The target was a GFA family protein from Paracoccaceae.

Target sequence: MRELPEFSGRCQCGAVKYSVSAGFGKANVCFCNMCKRATGSEVPSFISVPRERVTWYGTPAVYSSSDIATRGFCAKCGTPLYYAGNDSDTWGLAAGTADVSISPDVVFYYNQHPEWLASLDDLPRPDFEASACSGDDQSA

Starting nanobody, numbered sequentially along its chain: QVQLQESGGGLVQAGGSLRLSCAASGNISSNKVMGWYRQAPGKEREFVAGIAGTKILYADSVKGRFTISRDNAKNTVYLQMNSLKPEDTAVYYCAAEKDLRFNRYWGQGTQVTVSS

In silico complex, binder last:
Amino acid sequence: MRELPEFSGRCQCGAVKYSVSAGFGKANVCFCNMCKRATGSEVPSFISVPRERVTWYGTPAVYSSSDIATRGFCAKCGTPLYYAGNDSDTWGLAAGTADVSISPDVVFYYNQHPEWLASLDDLPRPDFEASACSGDDQSA
Amino acid sequence: QVQLQESGGGLVQAGGSLRLSCAASGNISSNKVMGWYRQAPGKEREFVAGIAGTKILYADSVKGRFTISRDNAKNTVYLQMNSLKPEDTAVYYCAAEKDLRFNRYWGQGTQVTVSS
């Protein structure tokens, strides 16, 4: 079990934001197919916190992901924001939306991880990073 | 399935003390969180204190007045509440970490009333 700092996060466009008070929490990676599709990522990751520690600014759009869970996203920009079990008292916040990096504590569905992940450190890197997102720089 | 049973609530004068206990019906590993929440009438449930292994957290409103402790052999967590104030009046709930997504088991709650 880990103590998490206070942090905030948001969708890409800023229409939905949140803040999270400091306290106990967990972080996970989930390689199940639904998490991959919902996030558009081969390495979906989440920060699980009790619902009462999260204050939302703006309202996520929500859909029933399965008979046991819902998922929130920004209706304006499409950013995935959370996973929530229907009987859950926690938010699983999409880790890429947070302004901090929280190391995962657990991996779900490990046997479905992409094989290329083991070679990540061996992939070539450019000599410099050219601007790829005009108007939305990496410094923001 | 774990069940949590609180005890030790009651009526107390301002400045007084109470000790709450919460017994779990099954073993909860010492590294899993057990803790206390409270809910006053018309307010949202709020965190009071939590303990996991050697890590202890308190809400700012109770630091220095409340002490959480745990007896792992008895699967029991305690909340020693000193220097009680009328604003501490609430139903106090025991909670315990359930799973790897940090869902929680909840007790039924015990009433604490602090009269002025």

Every structure and outcome here reflects how a predictive model saw the interface, and none was measured in a laboratory.

## Round 1: V33R

The first swap was V33R in the nanobody's CDR1, where valine packed against target M1 and F24. By the score, the variant was far inferior to the starting design, which remained the baseline. No reliable binding pose emerged. A long, charged arginine was probably a poor fit for a small space beside two hydrophobic side chains.

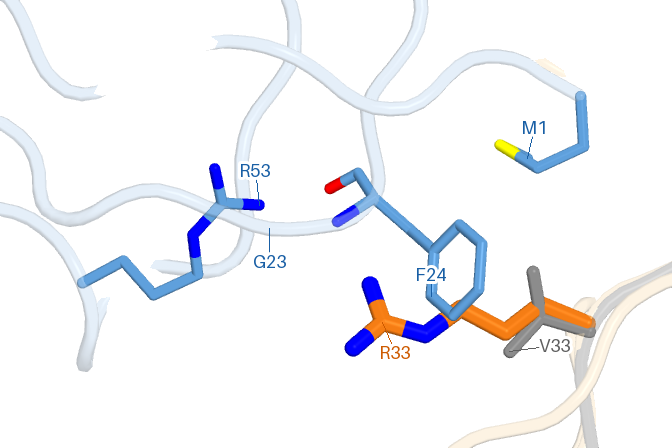
V33R laid onto the starting pose near target M1, G23, F24 and R53, with the old side chain gray, the new one orange and target residues blue. Throughout, dashed lines are the polar contacts of just the one model drawn; the discussion ignores those that don't recur across predictions.

## Round 2: F102Y

In CDR3, F102Y added a hydroxyl to a ring that lay against target M1, F24, G25 and P50. This proved superior by the score and became the baseline. Tyrosine kept the same partners, while nanobody A52 lost touch with target M1. The ring evidently still fitted, but the contacts did not explain the hydroxyl's advantage.

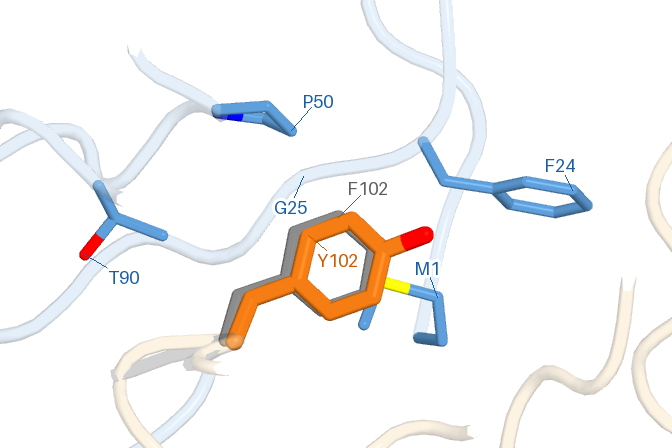
F102Y beside target M1, F24, G25, P50 and T90.

## Round 3: Y102R

Y102R put arginine in place of the new tyrosine and its packing on target M1, F24, G25 and P50. The score rated it far inferior, and tyrosine stayed. The complex could not be modelled with confidence, plausibly because a flexible, charged chain could not stand in for a ring on this largely nonpolar patch.

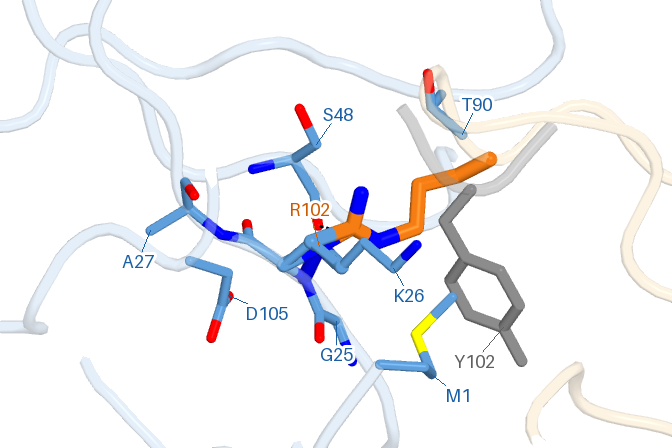
Y102R with target M1, G25, K26, A27, S48, T90 and D105.

## Round 4: R104I

R104I changed a CDR3 arginine that packed on target P50, formed salt bridges with E52 and D89, and hydrogen-bonded to the D89 backbone. The result was far inferior by the score and was dropped.

Isoleucine kept only the P50 contact. Nanobody R101 and N103 also lost hydrogen bonds to the target backbone, although Y102 gained packing on target S48 and W106 on target D89. Removing the positive partner of two acidic residues probably loosened the surrounding polar network.

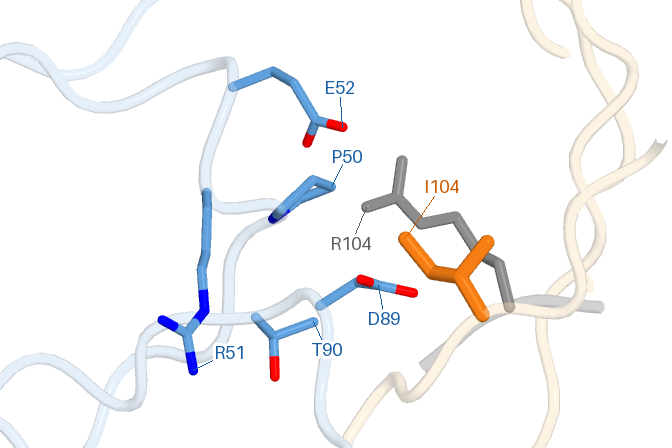
R104I near target P50, R51, E52, D89 and T90.

## Round 5: L57H and R101T

L57H replaced a CDR2 leucine resting on target E3, G23 and F24. It came with R101T in CDR3, where arginine packed on target F108 and made a backbone hydrogen bond to T90. Together they were far inferior by the score, so neither was kept.

Threonine preserved both interactions. Histidine left target E3, packed on A22, G23 and F24, and hydrogen-bonded to the A22 backbone. A polar ring may have suited this surface less than leucine, but the two effects could not be separated.

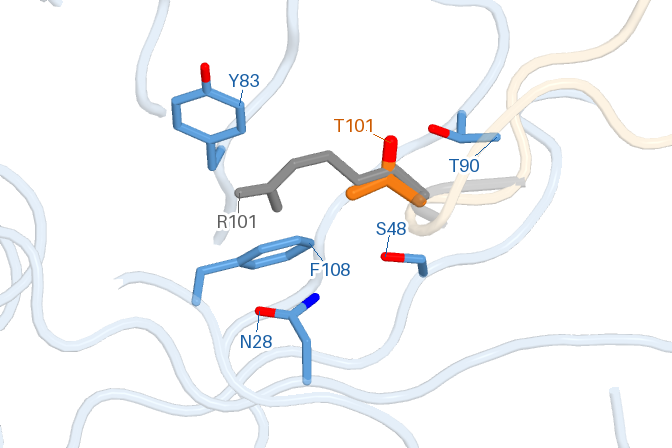
R101T among target N28, S48, Y83, T90 and F108.

## Round 6: L57F

L57F alone altered the leucine on target E3, G23 and F24. The baseline held, as the variant was far inferior by the score. Phenylalanine touched the same residues, so the contacts offered no explanation. Hydrophobicity was apparently not enough, and leucine's size and shape may have mattered.

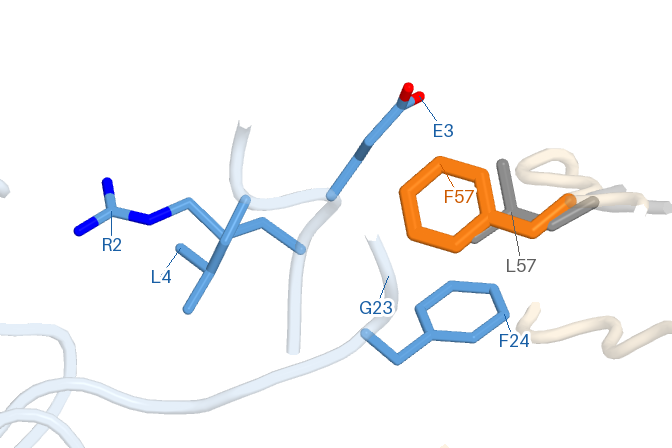
L57F against target R2, E3, L4, G23 and F24.

## Round 7: K55V

The CDR2 swap K55V replaced a lysine that only grazed target M1, R2, E3 and F24 in the baseline. By the score it was superior, and it was carried forward. Valine packed on target F24, and nanobody A52 regained its contact with target M1. A compact nonpolar group likely suited the phenyl ring better than a mobile, charged one.

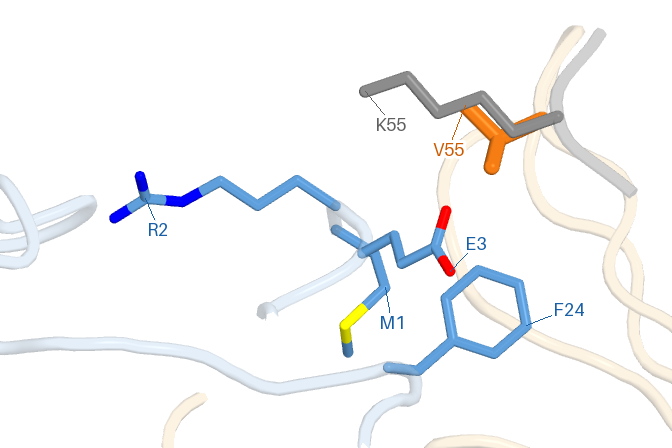
K55V next to target M1, R2, E3 and F24.

## Round 8: Y102F

With V55 in place, Y102F removed the hydroxyl from a tyrosine now contacting target M1, F24 and P50. The reversion came out inferior by the score and was set aside. Phenylalanine kept those partners and added target G25, showing that an extra contact need not improve a design.

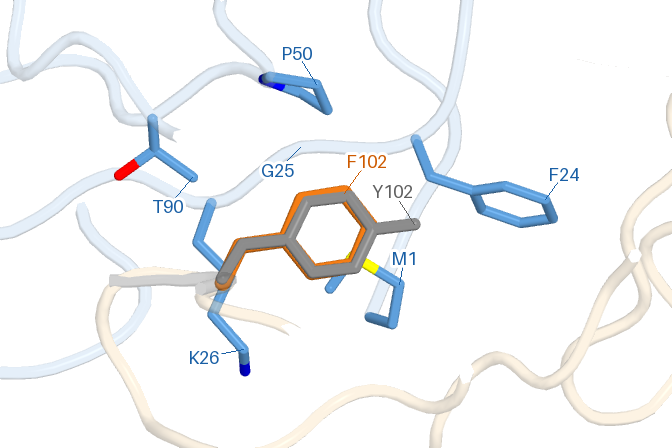
Y102F with target M1, F24, G25, K26, P50 and T90.

## Round 9: Y102L

Y102L exchanged the same ring, lying on target M1, F24 and P50, for a branched aliphatic chain. Leucine was inferior by the score, leaving the baseline unchanged. It touched target M1, G25 and K26 but missed F24 and P50, and nanobody E97 stopped packing on target M1. The smaller side chain seemed unable to span the patch.

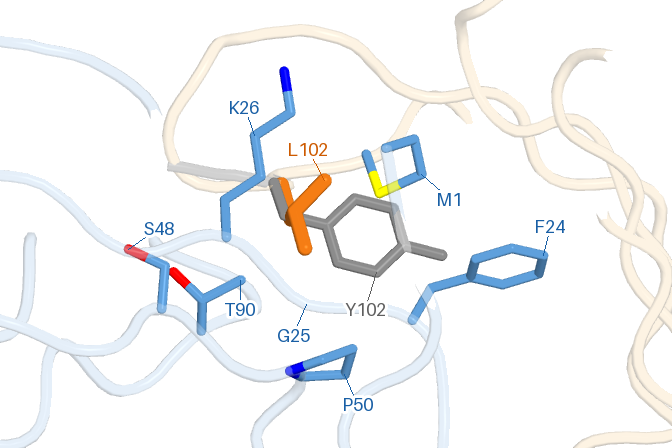
Y102L near target M1, F24, G25, K26, S48, P50 and T90.

## Round 10: R101A and Y102F

R101A shortened the arginine that packed on target F108 and bonded through its backbone to T90, while Y102F again changed the ring on target M1, F24 and P50. The score placed the pair far below the baseline, and both were discarded as inferior.

Alanine kept the backbone bond but lost target F108, and phenylalanine added G25. Nanobody L100 lost target V106, and R104 lost its backbone hydrogen bond with target D89. Since Y102F alone had cost less, truncating R101 probably added to the damage.

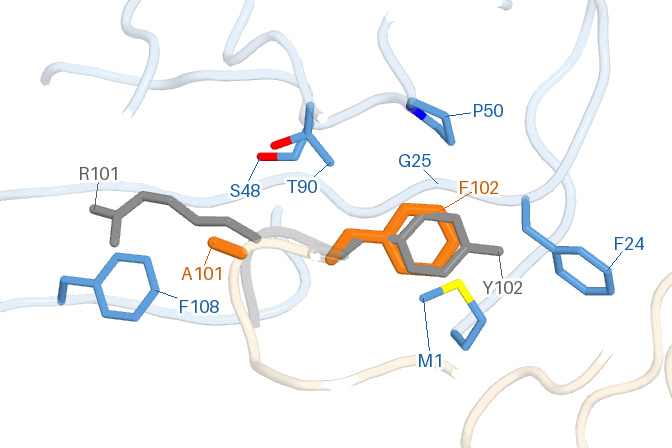
R101A and Y102F with target M1, F24, G25, S48, P50, T90 and F108.

## Round 11: L57V and Y102F

L57V trimmed the leucine on target E3, G23 and F24, and Y102F changed the tyrosine on target M1, F24 and P50. This combination was far inferior by the score and went no further.

Valine no longer reached target G23, while phenylalanine picked up G25. Nanobody A52 lost target M1, and R104 again lost its backbone bond with target D89. The drop exceeded that of Y102F alone, suggesting that valine filled leucine's place poorly.

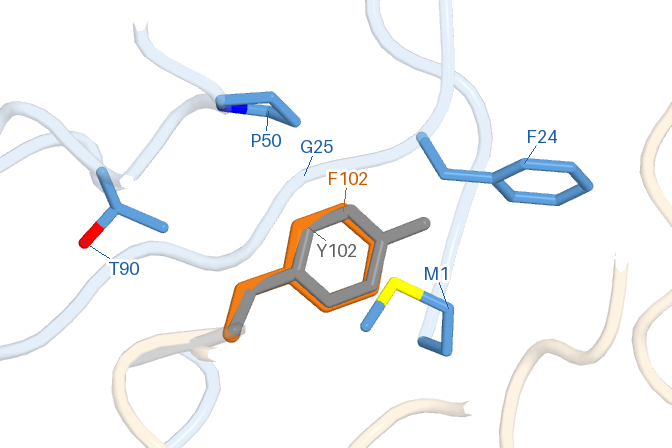
Y102F beside target M1, F24, G25, P50 and T90.

## Round 12: I51V and L100Q

I51V shortened a CDR2 isoleucine that hardly reached target F24, and L100Q replaced a CDR3 leucine packed on target V106 and F108. Superior by the score, the pair entered the baseline.

V51 remained peripheral. Q100 kept leucine's partners and added a hydrogen bond to target K26, though nanobody R104 lost its packing and backbone bond with target D89. Glutamine can lay its methylenes on a nonpolar surface while its amide meets a lysine. That may have helped, but neither swap was tested alone.

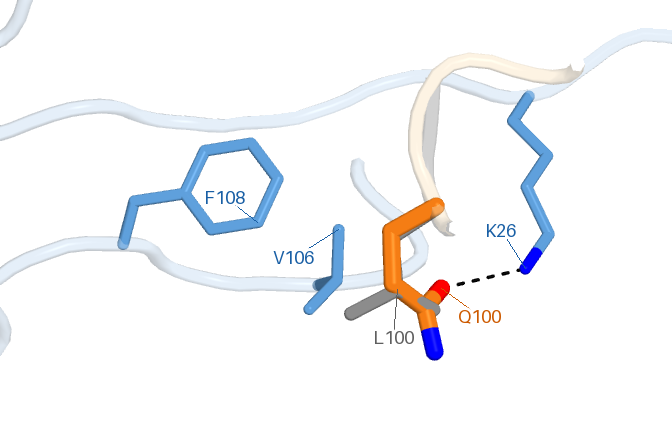
L100Q with target K26, V106 and F108.

## Round 13: N31V

In CDR1, N31V replaced an asparagine that just brushed target M1. It was far inferior by the score and was not retained. The prediction gave no dependable pose, which so marginal a contact could not explain. Asparagine may have supported a loop shape that beta-branched valine disfavored.

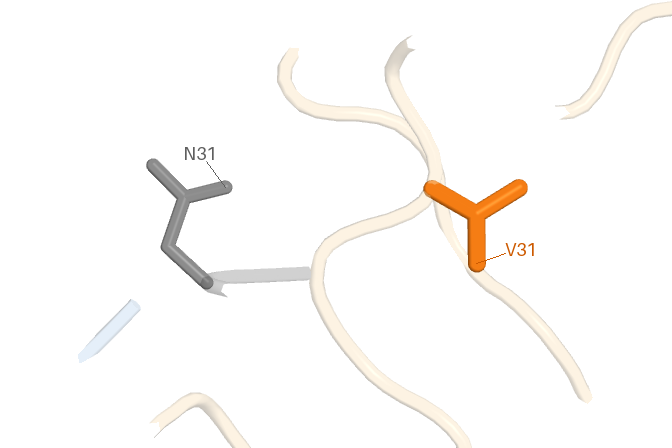
N31V laid onto the baseline's pose, with no target residue close enough to be drawn.

## Round 14: Q100E

Q100E put a negative charge on the side chain that hydrogen-bonded to target K26 and packed on V106 and F108. The two designs were about level by the score, so glutamine stayed. Glutamate kept the packing and formed a salt bridge with target K26. The cost of stripping water from its charge may have offset the added attraction.

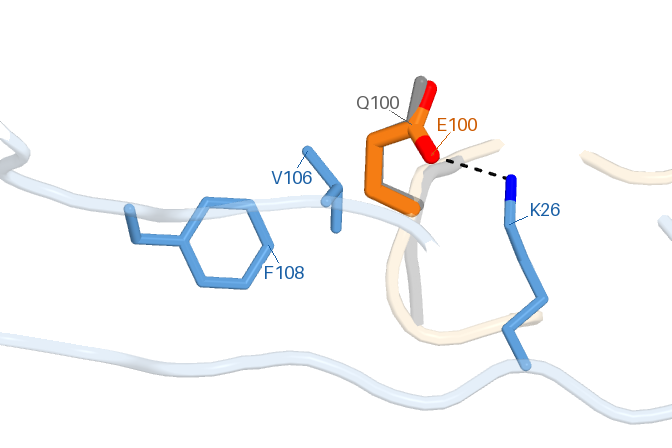
Q100E beside target K26, V106 and F108.

## Round 15: Y102F

Y102F returned on the baseline carrying V51 and Q100, where tyrosine still lay on target M1, F24 and P50. Once more it was inferior by the score, and tyrosine was kept. Phenylalanine added target G25, and nanobody R104 regained packing on target D89. The preference for tyrosine thus held across backgrounds, still unexplained by the contacts.

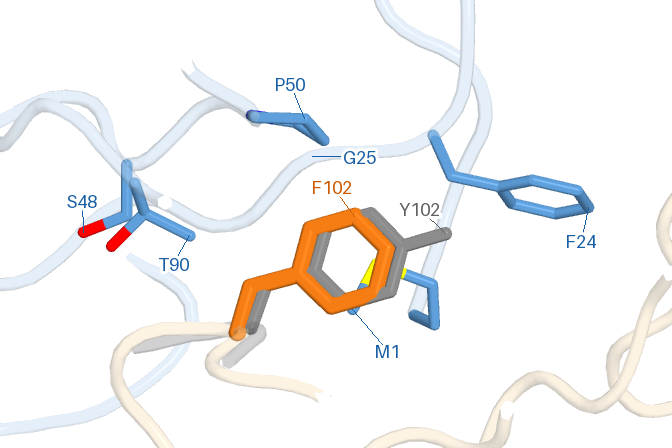
Y102F among target M1, F24, G25, S48, P50 and T90.

## Round 16: Y102K

Y102K substituted lysine for the ring on target M1, F24 and P50. Far inferior by the score, it left the baseline intact. As with arginine, the model found no convincing pose, which again suggested that this patch tolerated a flexible cation poorly.

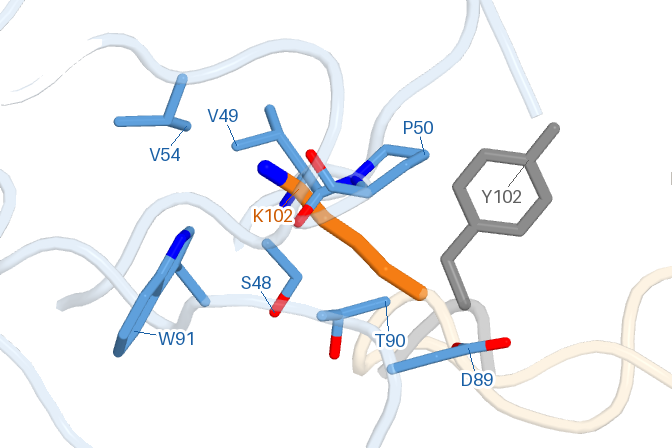
Y102K laid onto the baseline's pose near target S48, V49, P50, V54, D89, T90 and W91.

## Round 17: L57I and R101W

L57I rearranged the branching of the leucine on target E3, G23 and F24. R101W replaced an arginine that by now packed on target Y83 and F108, with its backbone bonded to T90. The score judged the pair inferior, and neither was adopted.

Isoleucine kept leucine's partners. Tryptophan held target T90 and F108 but lost Y83, and nanobody Q100 lost target V106. The bulky indole may have disturbed CDR3, though either swap could have been responsible.

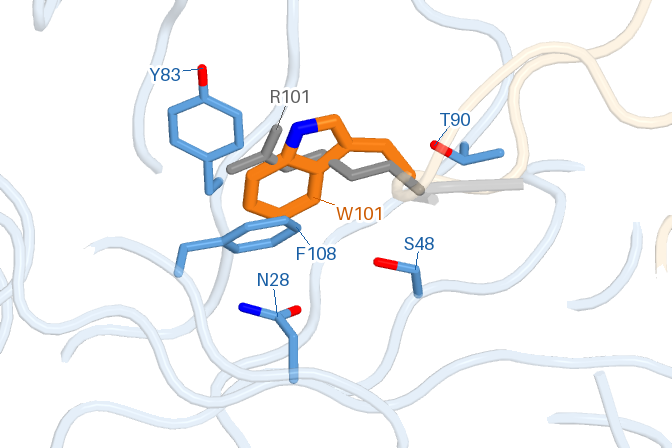
R101W with target N28, S48, Y83, T90 and F108.

## What the predictions favored

The best design came from round 12 and carried I51V, K55V, L100Q and F102Y. It was far superior to the start by the score, with a confidently modelled interface.

Final sequence: QVQLQESGGGLVQAGGSLRLSCAASGNISSNKVMGWYRQAPGKEREFVAGVAGTVILYADSVKGRFTISRDNAKNTVYLQMNSLKPEDTAVYYCAAEKDQRYNRYWGQGTQVTVSS

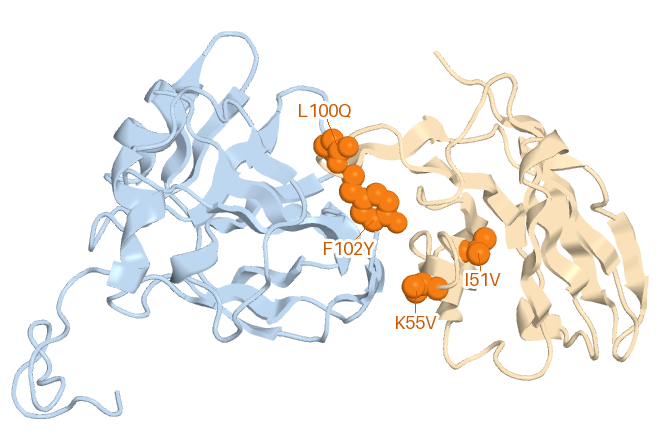
The whole final complex, with the target pale blue, the nanobody pale orange and side chains that differ from the start as orange spheres.

The predictions favored close nonpolar packing around target M1 and F24, supplied by nanobody V33, F47, A52, V55, L57 and Y102. Compact valines suited positions 33 and 55. Position 102, which also covered target P50, did best with tyrosine, ahead of phenylalanine and leucine. Every variant that replaced L57 fell behind, although only L57F was tested alone.

Around that patch, the favored design matched polar partners. Nanobody R104 paired with target E52 and D89, N103 bonded to target S88 and D89, and framework W106 bonded to target D89. Target K26 met nanobody E97 and Q100, and glutamate served about as well at position 100, where either residue also packed on target V106 and F108. Nanobody R101 lay on target Y83 and F108, and its replacements, all made alongside other swaps, never came out ahead.

The predictions argued against long, positively charged side chains at nanobody positions 33 and 102, a phenyl ring at 57, isoleucine in place of the salt-bridging R104, and valine at 31, despite that position's slight contact with the target.